Reworking a Minibinder Against a DinB-like Domain-Containing Protein

The target is a DinB-like domain-containing protein from Bacillales, and the binder is a minibinder of 84 residues.

Target sequence: MDPVVGMLYSAVDGNYNRLKAIVADMSQEEIDYKGSKQQYNSTAQLIRHLAYVDLNWIFRLKGEPVHKLLEERYGPMLDKNNEIPMIKGVSLERILTDYDEVFNIFKSLCLQLKDNQLSKIVDYQNGATIRWGIWHIADHNRYH

Starting binder sequence, the first template: MLEEFLDLFASMGLLEEFLEFYRENPEDFSEDGSKMELQEFFMDFFIPIFEDAVEAGDKERQRRIIRNMLEFMDVFSEKYPPEF

Modelled complex:
Amino acid sequence: MDPVVGMLYSAVDGNYNRLKAIVADMSQEEIDYKGSKQQYNSTAQLIRHLAYVDLNWIFRLKGEPVHKLLEERYGPMLDKNNEIPMIKGVSLERILTDYDEVFNIFKSLCLQLKDNQLSKIVDYQNGATIRWGIWHIADHNRYH
Amino acid sequence: MLEEFLDLFASMGLLEEFLEFYRENPEDFSEDGSKMELQEFFMDFFIPIFEDAVEAGDKERQRRIIRNMLEFMDVFSEKYPPEF
């Protein structure tokens, strides 16, 4: 892994391990909890959402559409009501195993990247660099 | 806002490096700028410092810069939350 790619990778890796540590002791009831009036997204919903956002960014950085099976497994971004799709009764182990799959795709991308590619522009808004895309993955994951 | 980042860089021992970087690139920092532009500005600060540590073979400094960058990202995300 090239050095600067490795620096950016380490930020994403560190934030992912921190996320896993934060949720490690949560019970099934805690990860499925949506508030007293069911007004909030559950922890389980948010983790799956993060995995899907990361997956979309990974394929944007690769310059490829998200593979159909991965899209079906993790998508959509929003349901028919413009809300994060519901998840209930899925174990924390299963949710994190699925996220590990997405993270391994990210790692494979970083192993292929070279430092001199980091300034290339990808199709996002008014154009974003690959280095910004990786930084953004880390930033988005940390906020949640 | 800038003052909070200066205090952070001082705690990391990076204040003089950042002030020199800021002085050389005053138009690149804008409080009115987009979040992406600000993130690119700070990446332009951290990346050369990390590259210098790589060139020197200083693995301890490389790890320290990564920790400093992660700590910076914590403070930055509190001020500029990501969009959904």

Every structure and every binding outcome described here was computed, and none was measured in a laboratory.

The first mutant carried Q39F + E40D + F50S, all on helix 3 of the binder. In the event of these changes, affinity for the target would probably decrease, and by a wide margin. In the template, Gln39 hydrogen-bonded to the target's Trp132 and Asp139, Glu40 formed a salt bridge with Arg131, and Phe50 lay against Pro3 and Met7. The mutant gave no binding pose that could be trusted. One likely contributor is that Phe39 has no polar group to replace the hydrogen bonds of Gln39, but the three changes were not separated. The template stayed as it was.

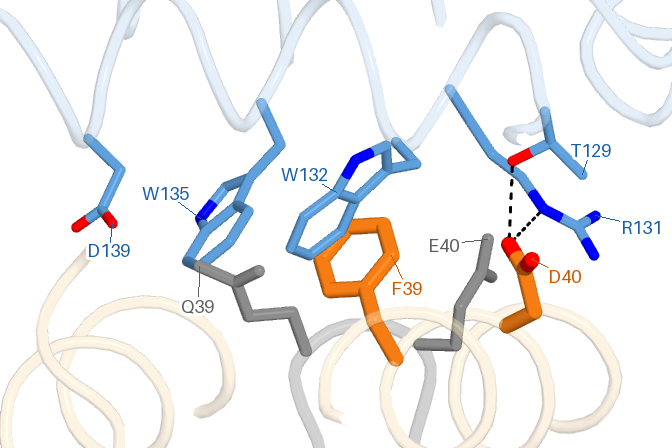
Close-up of Q39F and E40D, with the old side chains in gray, the new ones in orange and the target's Thr129, Arg131, Trp132, Trp135 and Asp139 in blue. In every panel, a dashed line is a polar contact in that particular model; only those that persist from model to model count as bonds in the text.

The next mutant combined E51R on helix 3, M69P on helix 4 and F84S in the C-terminal loop. E51R + M69P + F84S in the binder: likely a far poorer binder than the template. Glu51 had touched the target's Val4, Met69 had sat against Met7 and Trp135, and Phe84 had reached His49 and His144. None of these contacts could be followed, because the modelled complex was not reliable. Proline fits badly inside a helix, so M69P may have done much of the harm, though the test cannot show it. The template was kept.

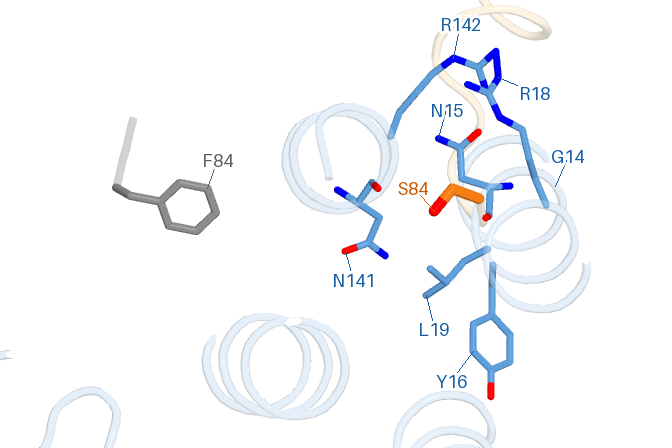
Close-up of F84S, with the mutant laid onto the earlier design's pose, near the target's Gly14, Asn15, Tyr16, Arg18, Leu19, Asn141 and Arg142.

Then came F50M + D74Q + P82K, spread over helix 3, helix 4 and the C-terminal loop. As for this mutant, the binder ended up with weaker predicted binding. Phe50 had covered the target's Pro3 and Met7, Asp74 had paired with Arg18 and Arg142, and Pro82 had rested on His140 and Tyr143. Again the model offered no dependable pose. Gln74 is uncharged and cannot form salt bridges with the two arginines, which may be part of the reason. The template did not change.

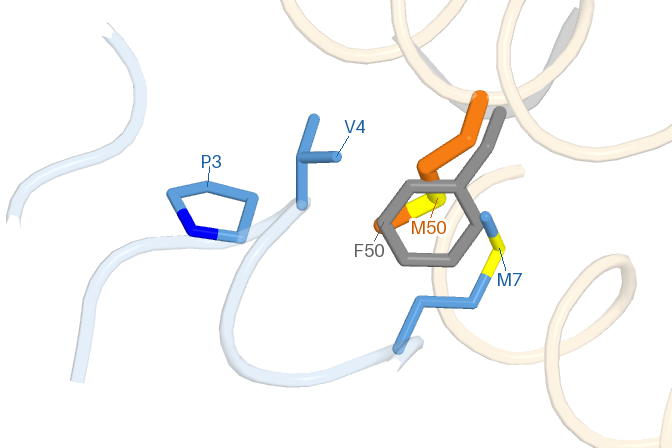
Close-up of F50M beside the target's Pro3, Val4 and Met7.

A single change followed, I66R on helix 4. With I66R, predicted binding held about steady. Ile66 had sat against the target's Met7 and Ser10, while Arg66 kept Met7 and lost Ser10. Several neighbors shifted slightly: Phe50 gained contact with Val4, and Met69 lost its contact with Trp135. Arginine has a long carbon chain before its charge, which may be why it could still lie against Met7. With no gain to show, the change was not carried forward.

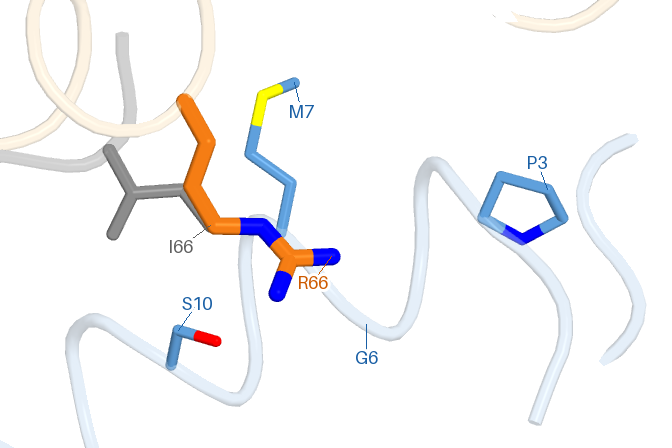
Close-up of I66R with the target's Pro3, Gly6, Met7 and Ser10.

The next mutant held M36N + D44E on helix 3 and L70P on helix 4. For this binder, M36N + D44E + L70P was predicted to hinder binding severely. Met36 had covered the target's Tyr124, Ala128 and Trp132, Asp44 had formed a salt bridge with Arg131, and Leu70 had touched Ala11. No trustworthy pose came out of the modelling. D44E keeps the negative charge, so suspicion falls more naturally on the polar Asn36 and on a proline within helix 4, but this remains a guess. The template stood.

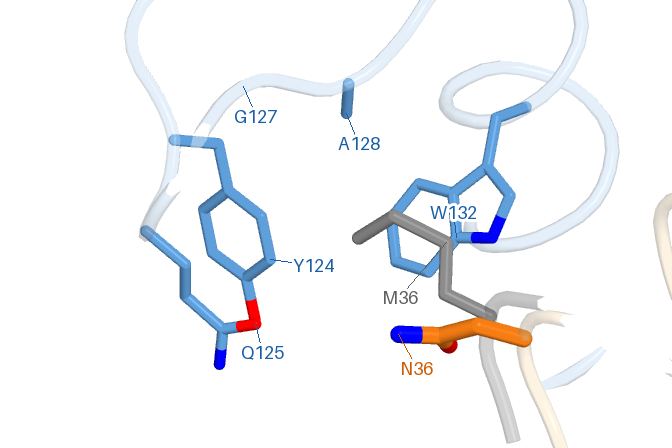
Close-up of M36N with the target's Tyr124, Gln125, Gly127, Ala128 and Trp132.

The following mutant carried L38H on helix 3, L70M on helix 4 and F84N in the C-terminal loop. In the event of L38H + L70M + F84N, affinity for the target would probably increase, and by a large amount. Residue 38 had no steady contact with the target before or after. Met70 kept Leu70's contact with Ala11 and added Gly14, while Asn84 only grazed His140 and His144, having given up His49. Elsewhere, the binder's Ser77 gained a hydrogen bond to Asp139. The longer Met70 side chain may have helped by reaching further, but the three changes arrived together and none can claim the credit. All three became part of the template.

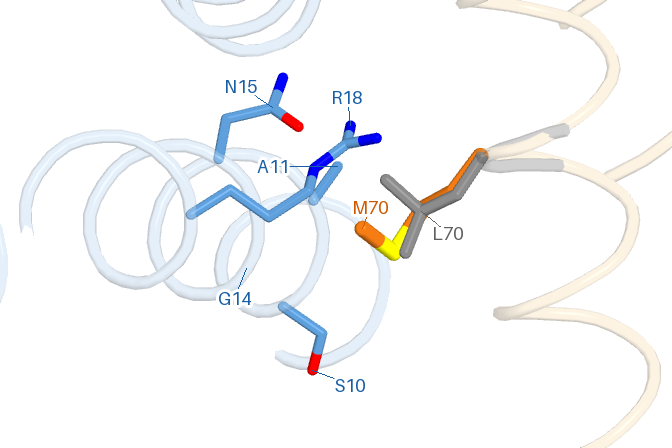
Close-up of L70M with the target's Ser10, Ala11, Gly14, Asn15 and Arg18.

Position 39 on helix 3 was then changed by itself. Q39H in the binder: likely a far poorer binder than the template. Gln39 had hydrogen-bonded to the target's Trp132 and Asp139 and lain against Trp135. His39 still touched both tryptophans, but the two hydrogen bonds were gone. Nearby, Met43 lost its contacts with Arg131 and Trp132. The loss of those hydrogen bonds is the simplest reading, and it suggests that contact with the tryptophans is not enough here. Gln39 stayed.

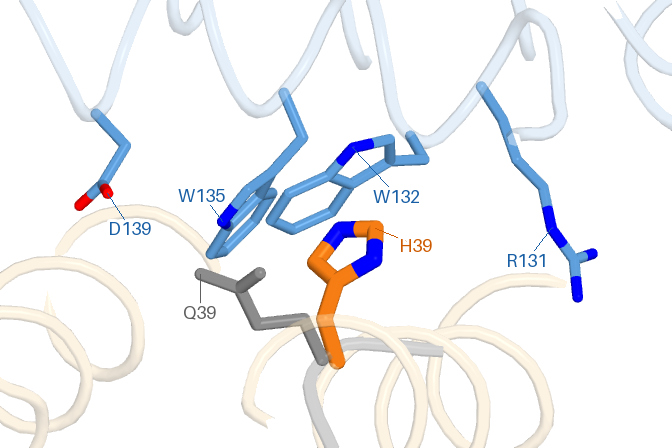
Close-up of Q39H with the target's Arg131, Trp132, Trp135 and Asp139.

Next came E40L on helix 3 with P81V + P82L in the C-terminal loop. As for E40L + P81V + P82L, the binder ended up binding worse in the prediction. Glu40 had hydrogen-bonded to the target's Thr129, paired with Arg131 and touched Trp132, and Leu40 kept only Trp132. Val81 and Leu82 made no steady contact, whereas the prolines had reached Tyr143, and Pro82 also Asp139 and His140. Leucine carries no charge to pair with Arg131, a plausible part of the loss, although the loop changes may have contributed. None of the three was kept.

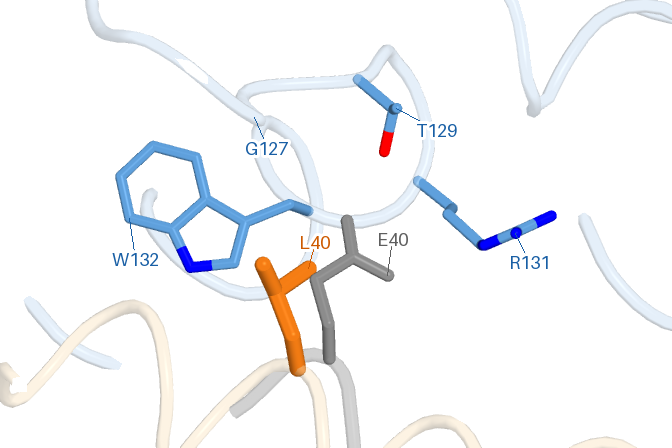
Close-up of E40L with the target's Gly127, Thr129, Arg131 and Trp132.

Position 82 in the loop was then tested alone, as P82S. With P82S, predicted binding improved. Pro82 had lain against the target's Asp139, His140 and Tyr143. Ser82 gave up that packing and hydrogen-bonded to Asp139 instead, while Gln39 lost its own hydrogen bond to the same aspartate. A small polar side chain probably suits the charged Asp139 better than proline does, though the contacts show a trade more than a clear surplus. P82S joined the template.

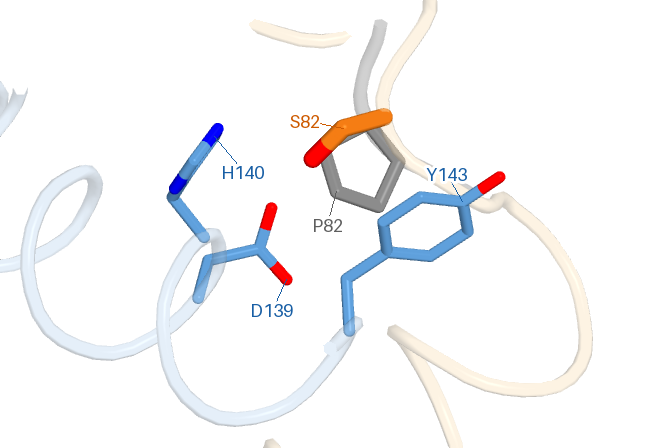
Close-up of P82S with the target's Asp139, His140 and Tyr143.

The next mutant changed Met73, on helix 4, to glutamine. For this binder, M73Q was predicted to hinder binding. Met73 had sat against the target's Trp135 and Ala138. Gln73 kept Trp135, lost Ala138 and gained a hydrogen bond to Arg142. The new hydrogen bond apparently did not repay the loss of a greasy side chain beside Trp135 and Ala138. Met73 was retained.

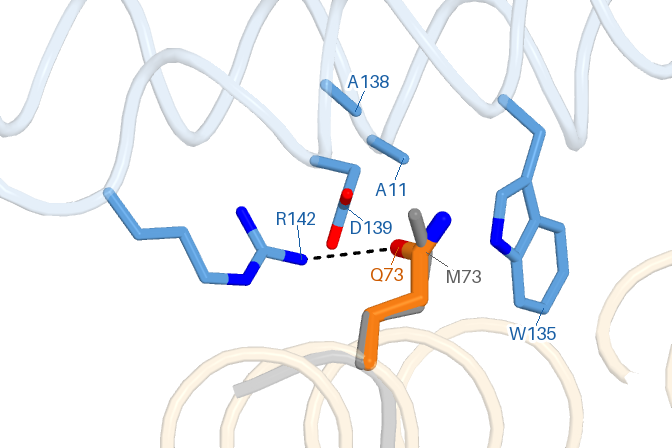
Close-up of M73Q with the target's Ala11, Trp135, Ala138, Asp139 and Arg142.

Also on helix 4, D74E lengthened an acidic side chain. In the event of D74E, affinity for the target would probably stay put. Asp74 had formed salt bridges with the target's Arg18 and Arg142, and Glu74 formed the same two. Because the negative charge was preserved, the similar outcome is easy to accept. The template kept its aspartate.

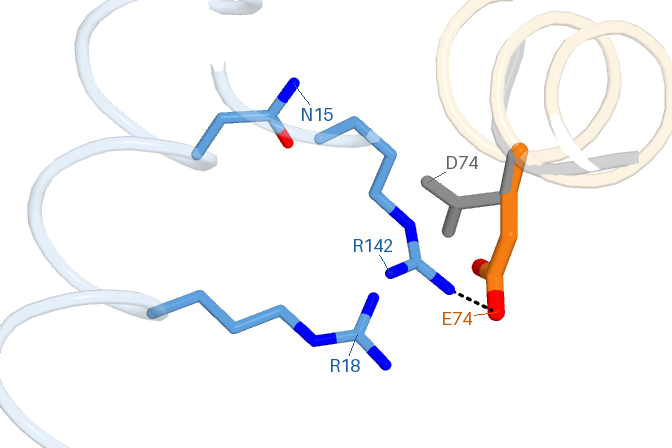
Close-up of D74E with the target's Asn15, Arg18 and Arg142.

Phe72, another helix 4 residue, was then replaced by arginine. F72R in the binder: likely a far poorer binder than the template. Phe72 had lain against the target's Trp135, but Arg72 made no steady contact. The binder's Phe42 moved into contact with Trp135, evidently without making up the difference. A charged side chain is probably a poor substitute for an aromatic one beside this tryptophan. The change was dropped.

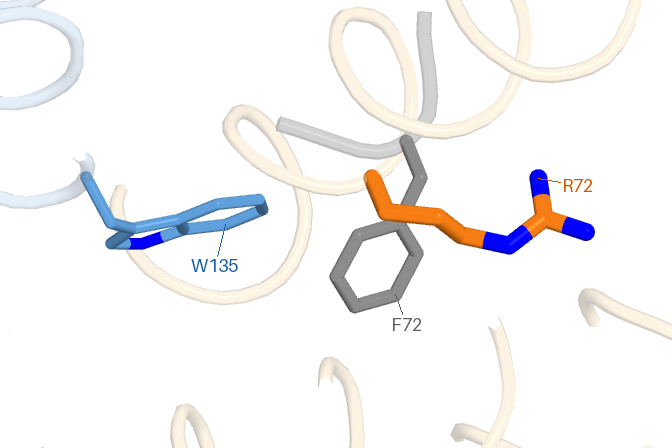
Close-up of F72R beside the target's Trp135.

The same position was next given a leucine. As for F72L, the binder ended up binding worse in the prediction, though the drop was smaller than with arginine. Leu72 still touched the target's Trp135. Elsewhere, Ser77 lost its hydrogen bond to Asp139 and picked up contact with Tyr143, and Phe50 lost Val4. Leucine is greasy but smaller than phenylalanine and not aromatic, so it may cover Trp135 less well. Phe72 remained in the template.

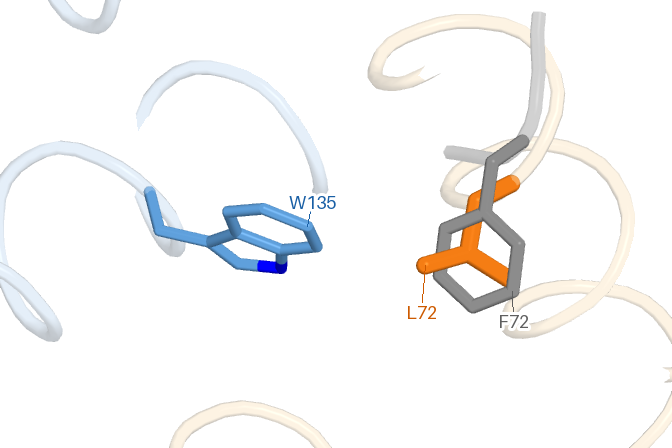
Close-up of F72L beside the target's Trp135.

The next mutant carried K35R, near the start of helix 3. With K35R, predicted binding improved. Lys35 had formed a salt bridge with the target's Asp139, and Arg35 formed it too. Gln39 also regained its hydrogen bond to Asp139. Both side chains are positive, so charge alone does not explain the gain; arginine's greater capacity for hydrogen bonding may have helped around this aspartate. Arg35 was carried forward.

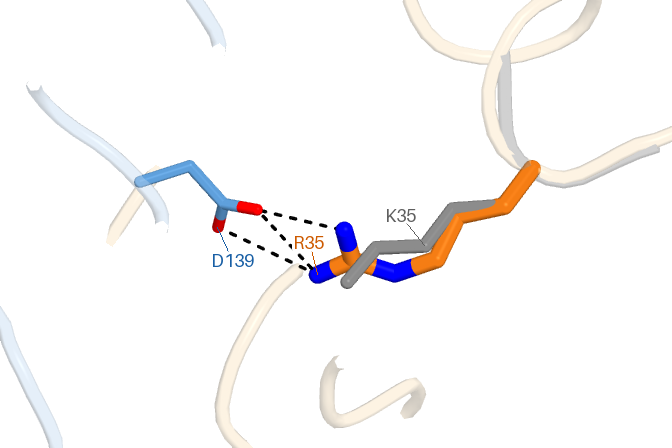
Close-up of K35R beside the target's Asp139.

Glu51, on helix 3, was then shortened to serine. For this binder, E51S was predicted to be close to neutral. Glu51 had touched the target's Val4, and Ser51 scarcely did. The backbone of Asn84 also lost a hydrogen bond to His140. A charged side chain beside a greasy valine probably contributed little, which would explain why its removal cost so little. The template kept Glu51.

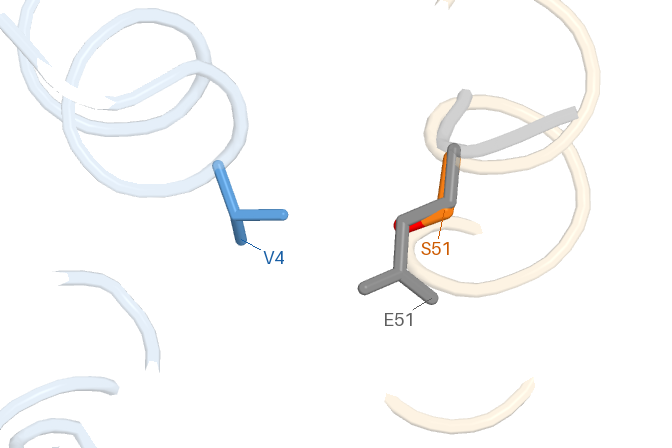
Close-up of E51S beside the target's Val4.

Three neighbors on helix 3 were changed together next, as Q39F + E40Y + M43W. In the event of this trio, affinity for the target would probably decrease greatly. In the template, Gln39 and Glu40 supplied hydrogen bonds to the target's Trp132, Asp139 and Thr129, Glu40 paired with Arg131, and Met43 covered Arg131, Trp132 and Trp135. The mutant had no pose worth interpreting. Three aromatic side chains cannot replace the negative charge of Glu40, one possible cause among several. The template was unchanged.

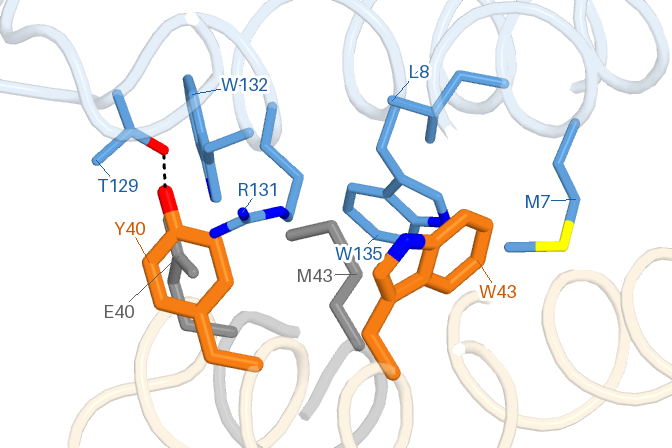
Close-up of M43W and E40Y with the target's Met7, Leu8, Thr129, Arg131, Trp132 and Trp135.

Ser77, toward the end of helix 4, was changed to aspartate. S77D in the binder: likely on par with the template. Ser77 had hydrogen-bonded to the target's Asp139 and Arg142 and touched Tyr143. Asp77 formed a salt bridge with Arg142 but placed a second negative charge close to Asp139. Attraction to one residue and repulsion from the other may roughly have cancelled. Ser77 stayed.

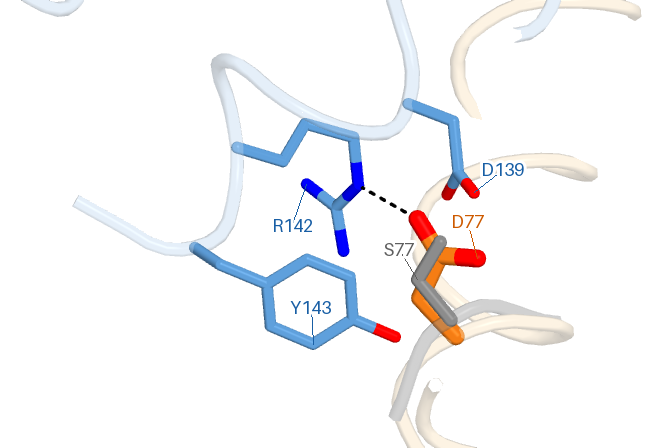
Close-up of S77D with the target's Asp139, Arg142 and Tyr143.

The next mutant combined E51W on helix 3 with M70T + D74Y on helix 4. As for E51W + M70T + D74Y, the binder ended up binding worse in the prediction. Trp51 touched the target's Pro3 as well as Val4, so contact grew there. Thr70, however, only brushed Ala11 and Asn15, where Met70 had rested on Ala11 and Gly14, and Tyr74 touched Arg142 without either of Asp74's salt bridges. Losing that negative charge between two arginines is a likely factor, but the shorter Thr70 may matter too. The template was kept.

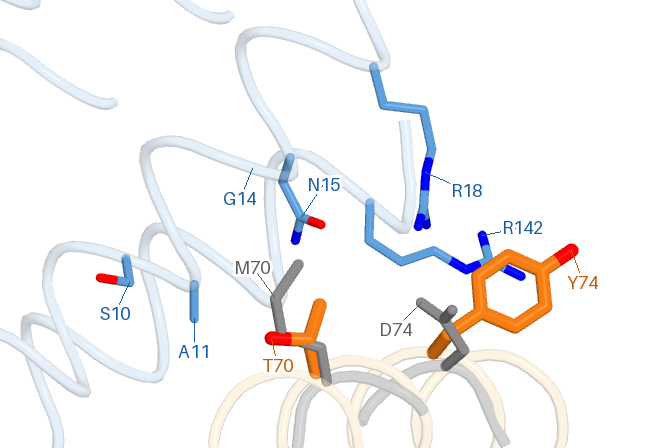
Close-up of M70T and D74Y with the target's Ser10, Ala11, Gly14, Asn15, Arg18 and Arg142.

Phe50, on helix 3, was then changed alone to valine. With F50V, predicted binding weakened. Phe50 had covered the target's Pro3 and Met7, and Val50 reached only Met7. Some losses were more distant, including the hydrogen bond from Gln39 to Asp139. Valine is much smaller than phenylalanine, which probably left this greasy patch less well covered. The change was not adopted.

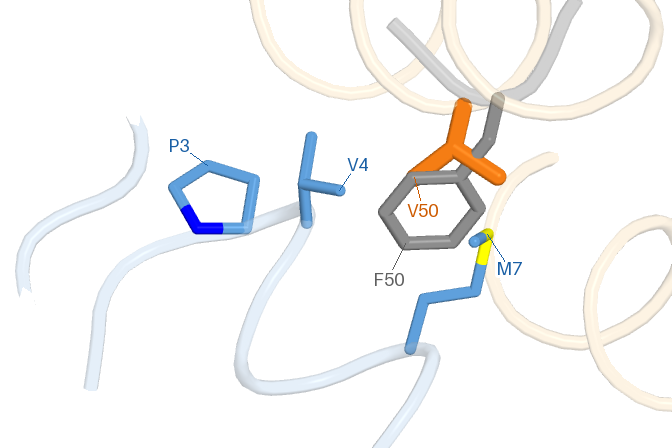
Close-up of F50V with the target's Pro3, Val4 and Met7.

That was the last mutant, and the best design overall was the template that had stood since K35R. It differs from the start by K35R + L38H + L70M + P82S + F84N, and it is predicted to bind far better than the starting design.

Final binder sequence: MLEEFLDLFASMGLLEEFLEFYRENPEDFSEDGSRMEHQEFFMDFFIPIFEDAVEAGDKERQRRIIRNMMEFMDVFSEKYPSEN

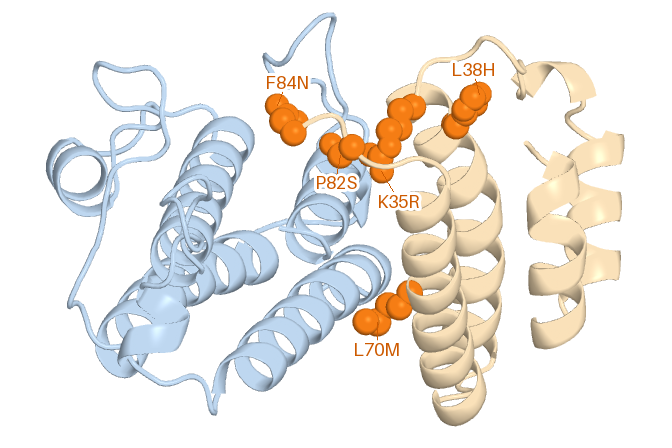
The whole final complex, with the target in pale blue, the binder in pale orange and the side chains that differ from the start shown as orange spheres.

Taken together, the predictions favor a binder that meets this target with two helices, each mixing greasy and charged side chains. On helix 3, position 39 looks the most demanding. Glutamine serves there by hydrogen-bonding to the target's Trp132 and Asp139; histidine alone was far worse, and phenylalanine appeared only in groups that failed badly. Position 35 wants a positive charge facing Asp139, with arginine favored over lysine. Position 40 probably wants glutamate for Arg131 and Thr129, although its replacements were never tested alone.

Greasy contact matters as well. Position 72 favors phenylalanine against Trp135, position 73 favors methionine over glutamine, and position 50 favors phenylalanine over valine against Pro3 and Met7. Position 74 calls for a negative charge between Arg18 and Arg142: aspartate and glutamate did about equally well, while uncharged replacements appeared only in weaker groups.

Other places are more forgiving. Arginine at 66, serine at 51 and aspartate at 77 each left the prediction about where it was. At position 82 serine was favored over proline, yet its hydrogen bond to Asp139 is absent from the final model, so the reason is uncertain. Histidine 38, methionine 70 and asparagine 84 came with the largest gain, but only as a group, and their separate shares are unknown.

What to avoid follows from the same evidence: removing the hydrogen bonds of Gln39, putting a charge in place of Phe72, and trimming Phe50. Prolines within helix 4 and the loss of charge at positions 40 and 74 also look unwise, with less certainty, since those changes were always made in company.